The nanobody covered a patch of strands and adjoining loops on a DUF2218 domain-containing protein from Glycomyces. The strands offered a mix of hydrophobic and charged side chains, and the loops added proline, tyrosine and polar groups. All structures and outcomes here were computed, and none was confirmed by experiment.

Target sequence, possibly one domain of the protein: MIETTAIRDDQGALLVSTAEVATPRSANYADLLAELLGRKVPVEPLPGGYRLDFGIGEGLLNFGPESLSLMVIAYDGAALCNLRDALAVHLERLGHRDGLRVVWR

Starting nanobody: QVQLVESGGGLVQAGGSLRLSCVVSGSTSLILEMGWYRQAPGKQRELVAAITLFGNTEYVDSVKGRFTISKDNAKKTVYLQMNSLKPEDTADYFCNLRRLRGGLQTVWGQGTQVTVSS

This is the structural model for those sequences.
Amino acid sequence: MIETTAIRDDQGALLVSTAEVATPRSANYADLLAELLGRKVPVEPLPGGYRLDFGIGEGLLNFGPESLSLMVIAYDGAALCNLRDALAVHLERLGHRDGLRVVWR
Amino acid sequence: QVQLVESGGGLVQAGGSLRLSCVVSGSTSLILEMGWYRQAPGKQRELVAAITLFGNTEYVDSVKGRFTISKDNAKKTVYLQMNSLKPEDTADYFCNLRRLRGGLQTVWGQGTQVTVSS
């Protein structure tokens, strides 16, 4: 967890990690990732993105013209790591031919 | 606890302008989205405009080009600039936010009345 941000509330520390993935196909990859993970967890469309409700935490996708932004939020480090891995593994497989790499902060 | 306090409503002539403000006080929880909704008498509350954590916006068609939502993260404030007001814009205007606090929570303000006279 190179760049973890903590926000405290009555549920304990809220841990946040982000990644920025450079691609002109950001919306296409956001749609594909939301569809794939939406088979397992609730997905809510947002303006310019998606919210993924993992139960143990949250995933946010935000697509811009040149990049896909990822944010994962959890209440413990193990959950945060699991969410990072879930998003990164699926996105990197979807974008293998584009050489997509997820580097978490 | 978090509170939302709206201000800037009032009586204005058709064609005029108002700027609504919504100040967030209390908790420093992660705010994913803030928005303005309105409710005219006898009608359901409808979305007017929303702005996400990432700055993306959404508007109901009837206000596109006339209303602008914006935020000031340092002041924890969201604004609704309302130009070219019409009598049809008359309603109670409500601010809300959606934040993460042990799950997703929606919090509403008390509302501010906007009345647009002919």

Numbering runs sequentially along each chain and follows no antibody scheme. In the starting model, the binder's CDR1 rested Leu30 on target Ile7 and Ile73. CDR2 placed Leu53 and Phe54 against target Met71, with Thr52, Asn56 and Glu58 around target Pro47. In CDR3, Arg98 and Arg101 formed salt bridges with target Glu44 and Asp10. Each round made substitutions in the running best, initially this design, and was compared with it.

In round 1, F54L/L104N was predicted to bind far more weakly. Binder Phe54 had lain against target Leu60, Asn62 and Met71, while Leu104 in CDR3 only grazed target Arg51. The variant could not be placed reliably. Leucine may have covered less of that patch than the ring did, though both substitutions could have contributed.

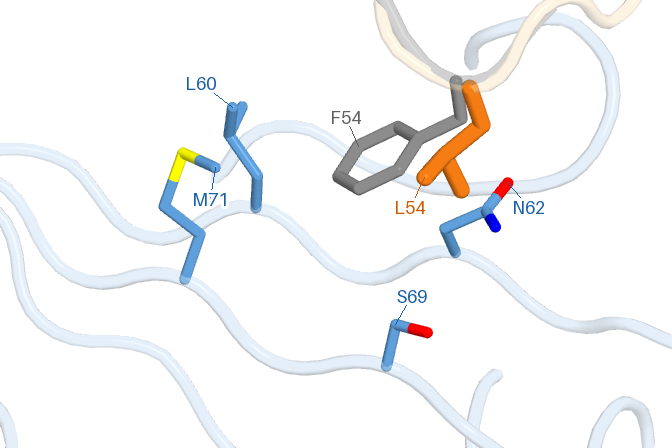
F54L is shown near target Leu60, Asn62 and Met71, with the old side chain gray, the new one orange and target residues blue. These views use one predicted model apiece and draw its polar contacts as dashes; only those that persist from model to model count as bonds in the text.

Round 2 tried L30H/L100E, and predicted affinity fell sharply. Both binder leucines had touched target Ile73, with Leu100 in CDR3 also meeting target Glu58. No dependable pose emerged. Polar side chains probably suited the isoleucine poorly, and the new glutamate risked repulsion from the target's own.

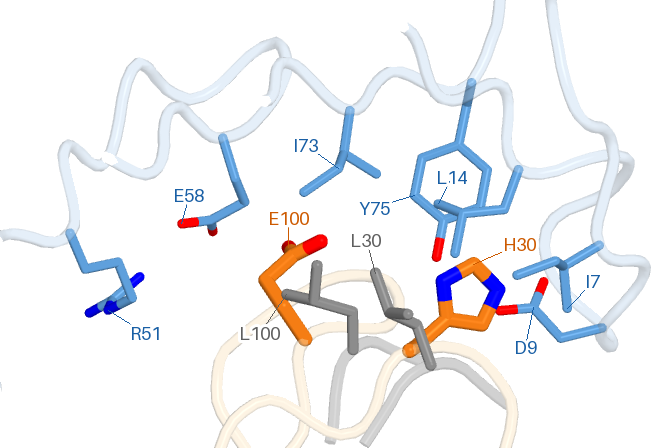
L30H and L100E are shown with target Ile7, Glu58 and Ile73.

G103E/L104G, in round 3, ranked lower. In CDR3, Gly103 had brushed target Tyr75, whereas Glu103 lay at the edge of target Asp10 and Gln11. Gly104 gave up the leucine's light contact with target Arg51. Binder Leu32 and Arg101 gained packing on target Leu60 and Tyr75, respectively, but Arg101 lost its salt bridge to Asp10. An added acid may have been unwelcome beside this acidic loop.

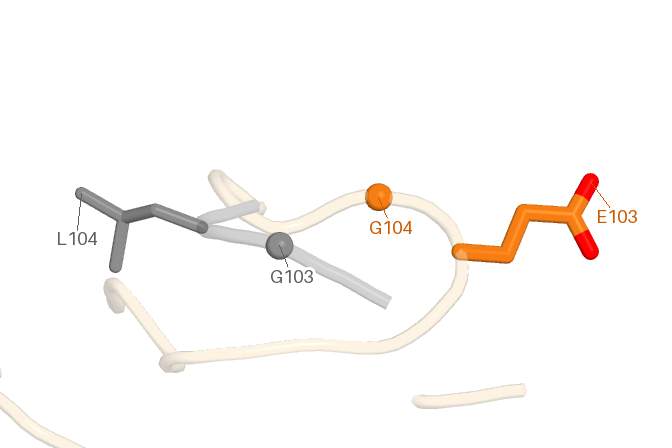
G103E and L104G are shown, with no target residue near enough to draw.

The predicted effect of L100K/L104F in round 4 was strongly negative. The binder's leucines had met target Glu58 and Ile73 and, faintly, Arg51, but the variant's placement was uncertain. Although lysine could in principle pair with Glu58, it may have been a poor replacement for a branched hydrocarbon against Ile73.

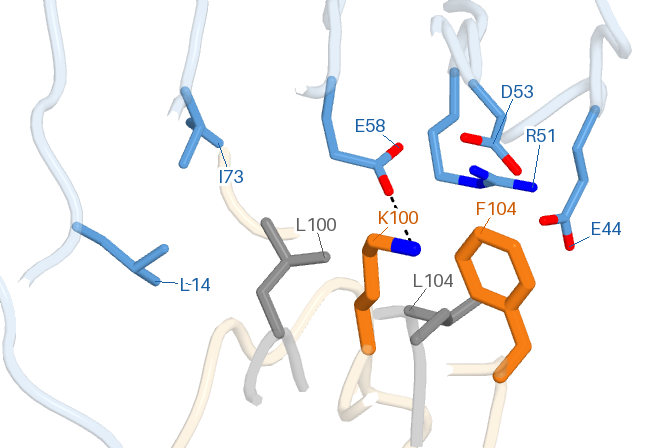
L100K and L104F are shown with target Arg51, Glu58 and Ile73.

Round 5 introduced L32P/F54Y, which was predicted to diminish binding greatly. Leu32 in CDR1 had only skimmed target Arg51 and Leu60, and no trustworthy pose was found for the variant. Proline could have distorted the loop, or tyrosine's hydroxyl could have fitted badly where Phe54 met target Leu60, Asn62 and Met71.

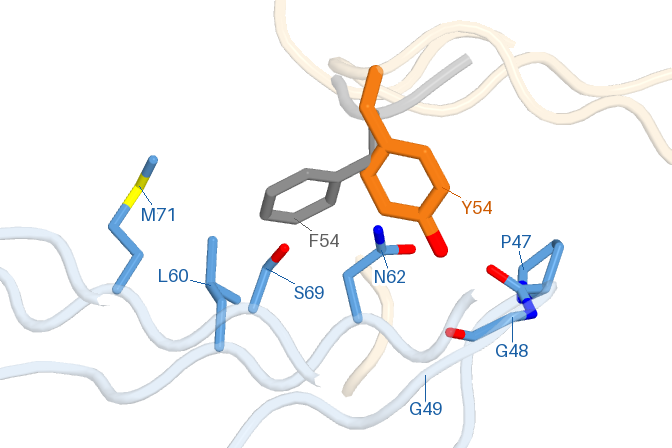
F54Y is shown with target Leu60, Asn62 and Met71.

With L30F/L104P in round 6, the design ranked much lower. Binder Phe30 kept target Ile73 and exchanged Ile7 for Thr4, Val16 and Met71. Pro104 settled against target Arg51, and binder Leu32 reached Leu46 and Leu60, but binder Leu100 came off Ile73. The larger ring may have disturbed the shared packing on Ile73, although the contacts did not readily explain so large a drop.

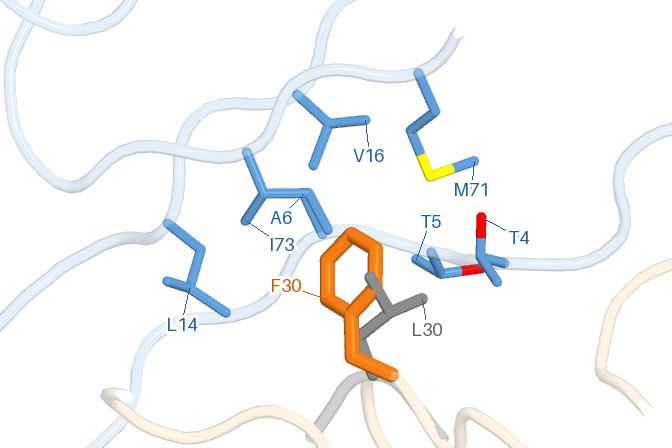
L30F is shown with target Thr4, Val16, Met71 and Ile73.

Round 7 made T28A/L100I, and predicted affinity rose. In CDR1, Ala28 grazed target Arg8 where threonine had grazed Ile7. Binder Ile100 retained the leucine's partners, target Glu58 and Ile73. Elsewhere, binder Leu32 packed against target Leu46 and Leu60, and Arg101 gained a hydrogen bond to target Gln11. Isoleucine kept the hydrophobic character while branching closer to the backbone, perhaps helping the loops settle, but its share of the gain was not isolated. The variant became the running best.

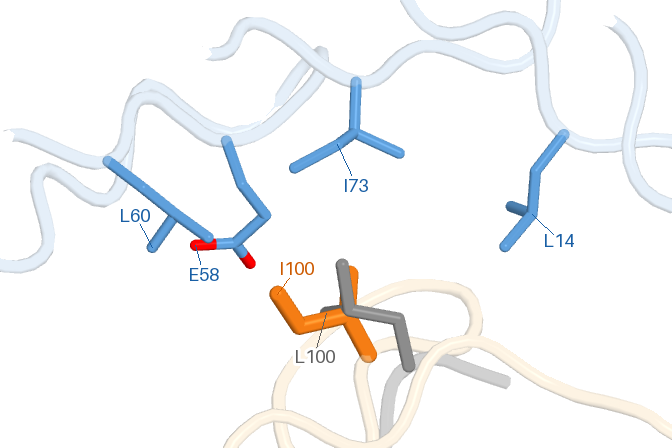
L100I is shown with target Leu14, Glu58, Leu60 and Ile73.

L30E/L53V was predicted in round 8 to bind much more weakly. Binder Glu30 left target Ile73 and scarcely reached Ile7 and Leu14, while Val53 lost the leucine's contact with target Met71 and merely brushed Leu60. The pose shifted, separating binder Leu32, Arg101 and Leu104 from target Leu46, Gln11 and Arg51, respectively. Charging one hydrophobic contact and shortening another probably loosened the fit on the strands.

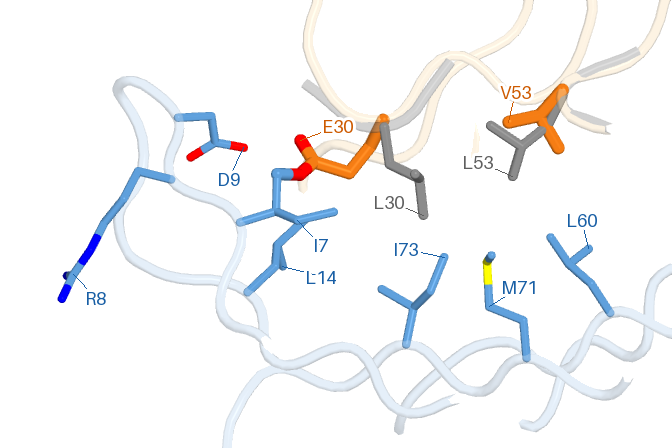
L30E and L53V are shown with target Ile7, Leu14, Met71 and Ile73.

For N56L/R101L in round 9, predicted affinity dropped steeply. Binder Asn56 had hydrogen-bonded to target Asn62 and the backbone of Pro47. Arg101, in the running best, formed a salt bridge with target Asp9 and a hydrogen bond with Gln11. Leucine side chains can make none of these bonds, which may be why the variant had no reliable pose.

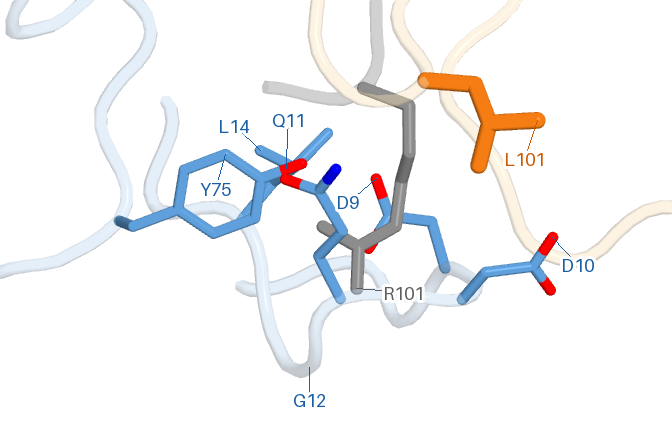
R101L is shown with target Asp9, Asp10 and Gln11.

Round 10 paired S29R/R98K and ranked far lower. Position 29 in CDR1 moved from target Asp9 to Ile7, and binder Lys98 hardly reached target Glu44, the arginine's salt-bridge partner. Binder Leu30 gained target Leu14, but the Leu32 contact with Leu46 and the Arg101 bond to Gln11 disappeared. Positive charge alone seemed insufficient at 98, where arginine's longer reach may have mattered.

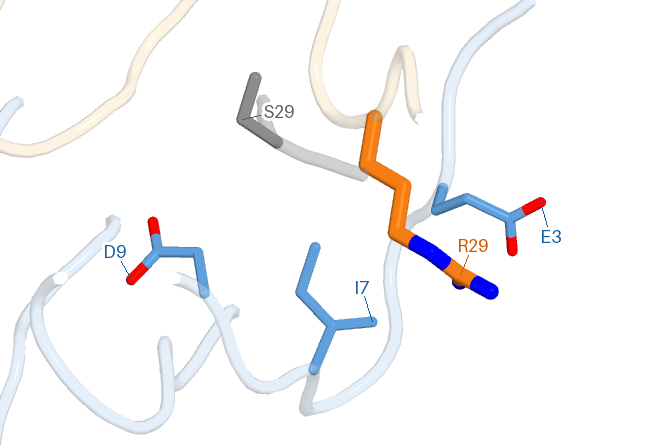
S29R is shown with target Glu3, Ile7 and Asp9.

In round 11, L32Y/R99Y had a negative predicted effect. Binder Tyr32 kept target Leu46, left Leu60 and hydrogen-bonded to Glu44 and Arg51. Neither arginine nor tyrosine at CDR3 position 99 touched the target consistently. Binder Glu33 came close to the like-charged target Glu44, and the Arg101 bond to Gln11 was lost. These costs may have outweighed the new hydrogen bonds.

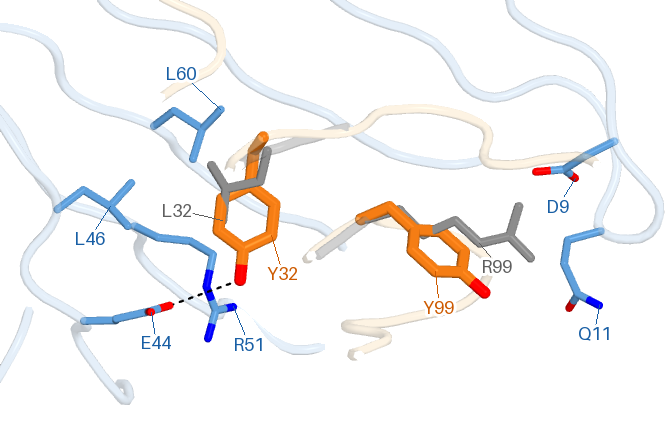
L32Y and R99Y are shown with target Asp9, Glu44, Leu46 and Arg51.

T52I/I100Y, in round 12, was predicted to weaken binding severely. Binder Thr52 had rested on target Pro47, and Ile100 on target Glu58 and Ile73. The variant's position could not be established. Both replacements were bulkier, so crowding at either site was plausible.

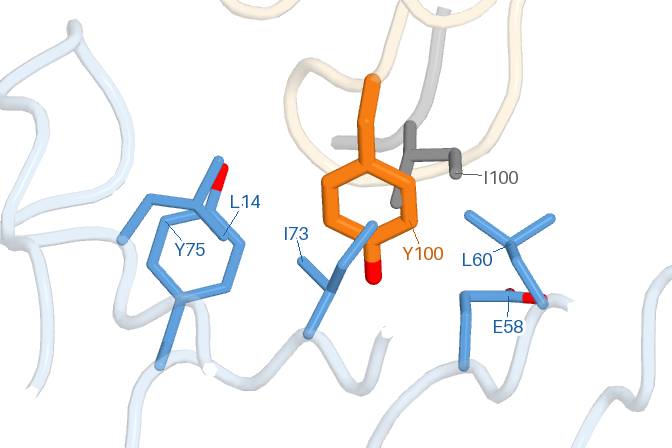
I100Y is shown with target Glu58, Leu60 and Ile73.

Round 13 tried R101G/G102R, which was predicted to bind more tightly. Binder Gly101 surrendered the arginine's bonds to target Asp9 and Gln11. At 102, glycine's backbone bond to target Tyr75 gave way to an arginine that lay against Gln11 and Tyr75 and hydrogen-bonded with Gln11 through both residues' backbones. Binder Arg99 now formed salt bridges with target Asp9 and Asp10, although Leu32 lost Leu46. Moving the arginine one place apparently let CDR3 engage the acidic loop more fully. This design became the running best.

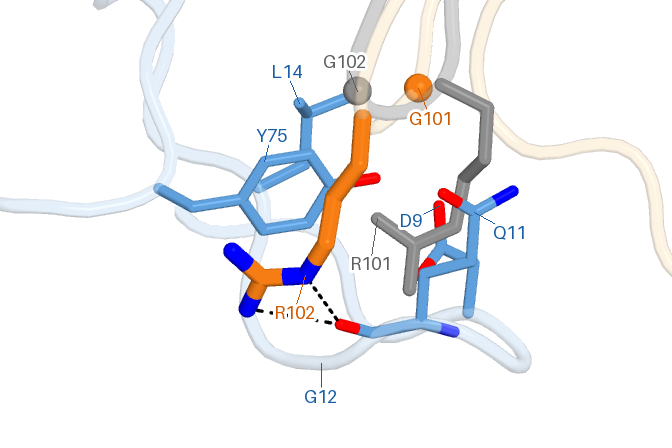
R101G and G102R are shown with target Asp9, Gln11 and Tyr75.

Predicted affinity fell heavily with F54Y/R98E in round 14, and no credible pose remained. The charge reversal put an acid where binder Arg98 had paired with target Glu44, making repulsion likely. Tyrosine again replaced the phenylalanine lying on target Leu60, Asn62 and Met71, but as in round 5 its own effect could not be separated.

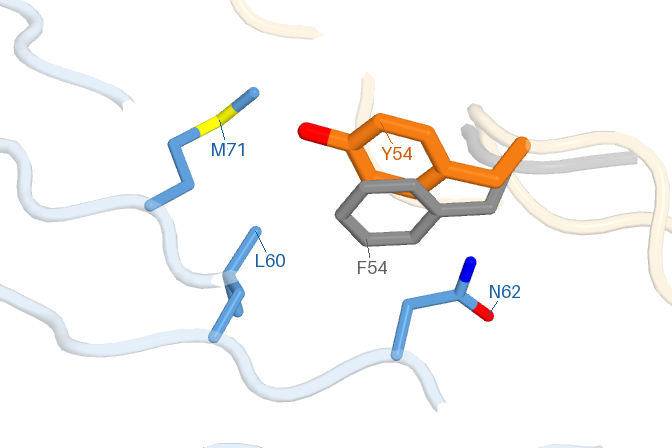
F54Y is shown beside target Leu60, Asn62 and Met71.

Round 15 brought T57D/R102P and a strongly negative predicted effect. Thr57 in CDR2 had been only marginally in touch with target Pro47, whereas Arg102 had engaged target Gln11 and Tyr75 closely. The variant could not be positioned with confidence. Proline lacks both the long side chain and a backbone NH, making it the likelier cause.

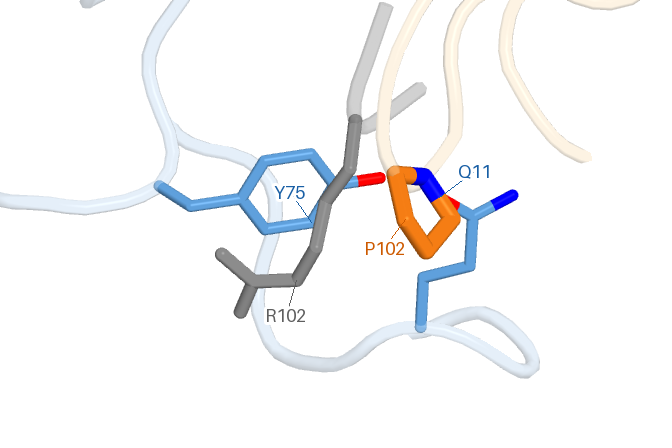
R102P is shown with target Gln11 and Tyr75.

T52L/L104W ranked much lower in round 16. Binder Leu52 added target Leu46 to the Pro47 contact, but Trp104 abandoned the leucine's packing on target Arg51 and just skimmed Gln11. Binder Arg102 traded its bond to the Gln11 backbone for one to Tyr75, and Arg99 moved against Gln11. The extra bulk may have unsettled CDR3 more than the added packing could offset.

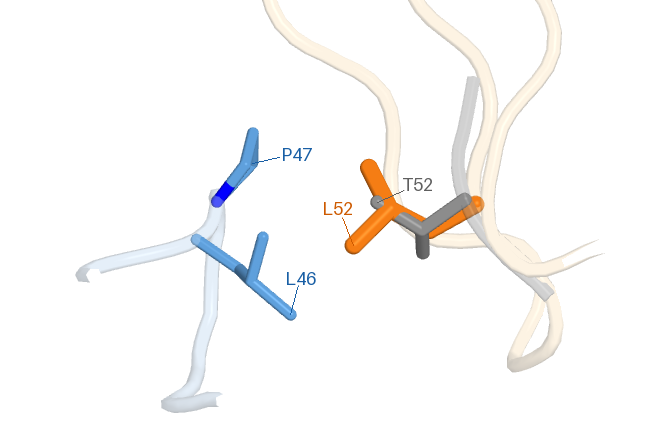
T52L is shown with target Leu46 and Pro47.

In round 17, S29F/G103R was predicted to boost binding. Binder Phe29 lost serine's hydrogen bond to target Asp9 and only brushed Ile7 and Asp9. Arg103 lightly touched target Gln11, where glycine had made no consistent contact, and binder Ile100 lost a contact with target Leu60. The contacts did not explain the gain, though extra positive charge near the acidic loop may have helped. Both substitutions were kept.

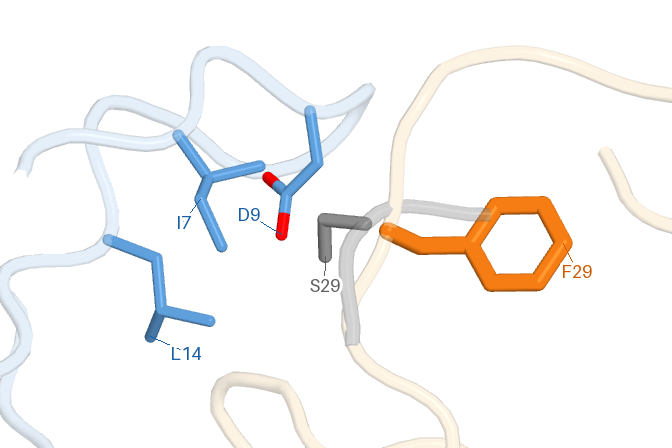
S29F is shown with target Ile7, Asp9 and Leu14.

That variant, T28A/S29F/L100I/R101G/G102R/G103R, was the overall best. It had a confidently modelled interface and was predicted to bind far more tightly than the starting design.

Final nanobody: QVQLVESGGGLVQAGGSLRLSCVVSGSAFLILEMGWYRQAPGKQRELVAAITLFGNTEYVDSVKGRFTISKDNAKKTVYLQMNSLKPEDTADYFCNLRRIGRRLQTVWGQGTQVTVSS

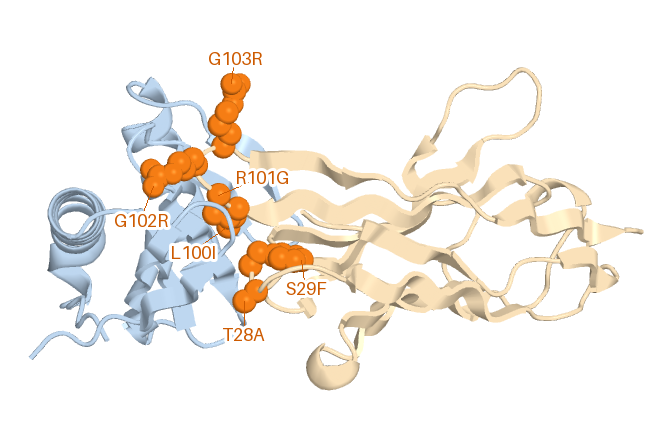
The final complex is shown with the target pale blue, the binder pale orange and side chains that differ from the start as orange spheres.

Because substitutions always came in pairs, preferences at single positions remained inferences. On the target's strands, the predictions favored aliphatic binder side chains: Leu30 on Ile7, Leu14 and Ile73, Ile100 on Ile73, Leu32 on Leu60, Leu53 on Met71 and Leu104 against Arg51. They also favored binder Phe54 over target Leu60, Asn62 and Met71, a small Thr52 on Pro47, and Asn56 bonding to Asn62 and the Pro47 backbone. The target's polar and acidic groups were best served by binder arginines, at 98 for Glu44, at 99 for Asp9 and Asp10, and at 102, following a glycine, for Gln11 and Tyr75. The predictions argued against charged or aromatic residues at binder positions 30 and 100, added bulk at 52, replacing Phe54, Arg98 or Leu104, and introducing acids or prolines into CDR3.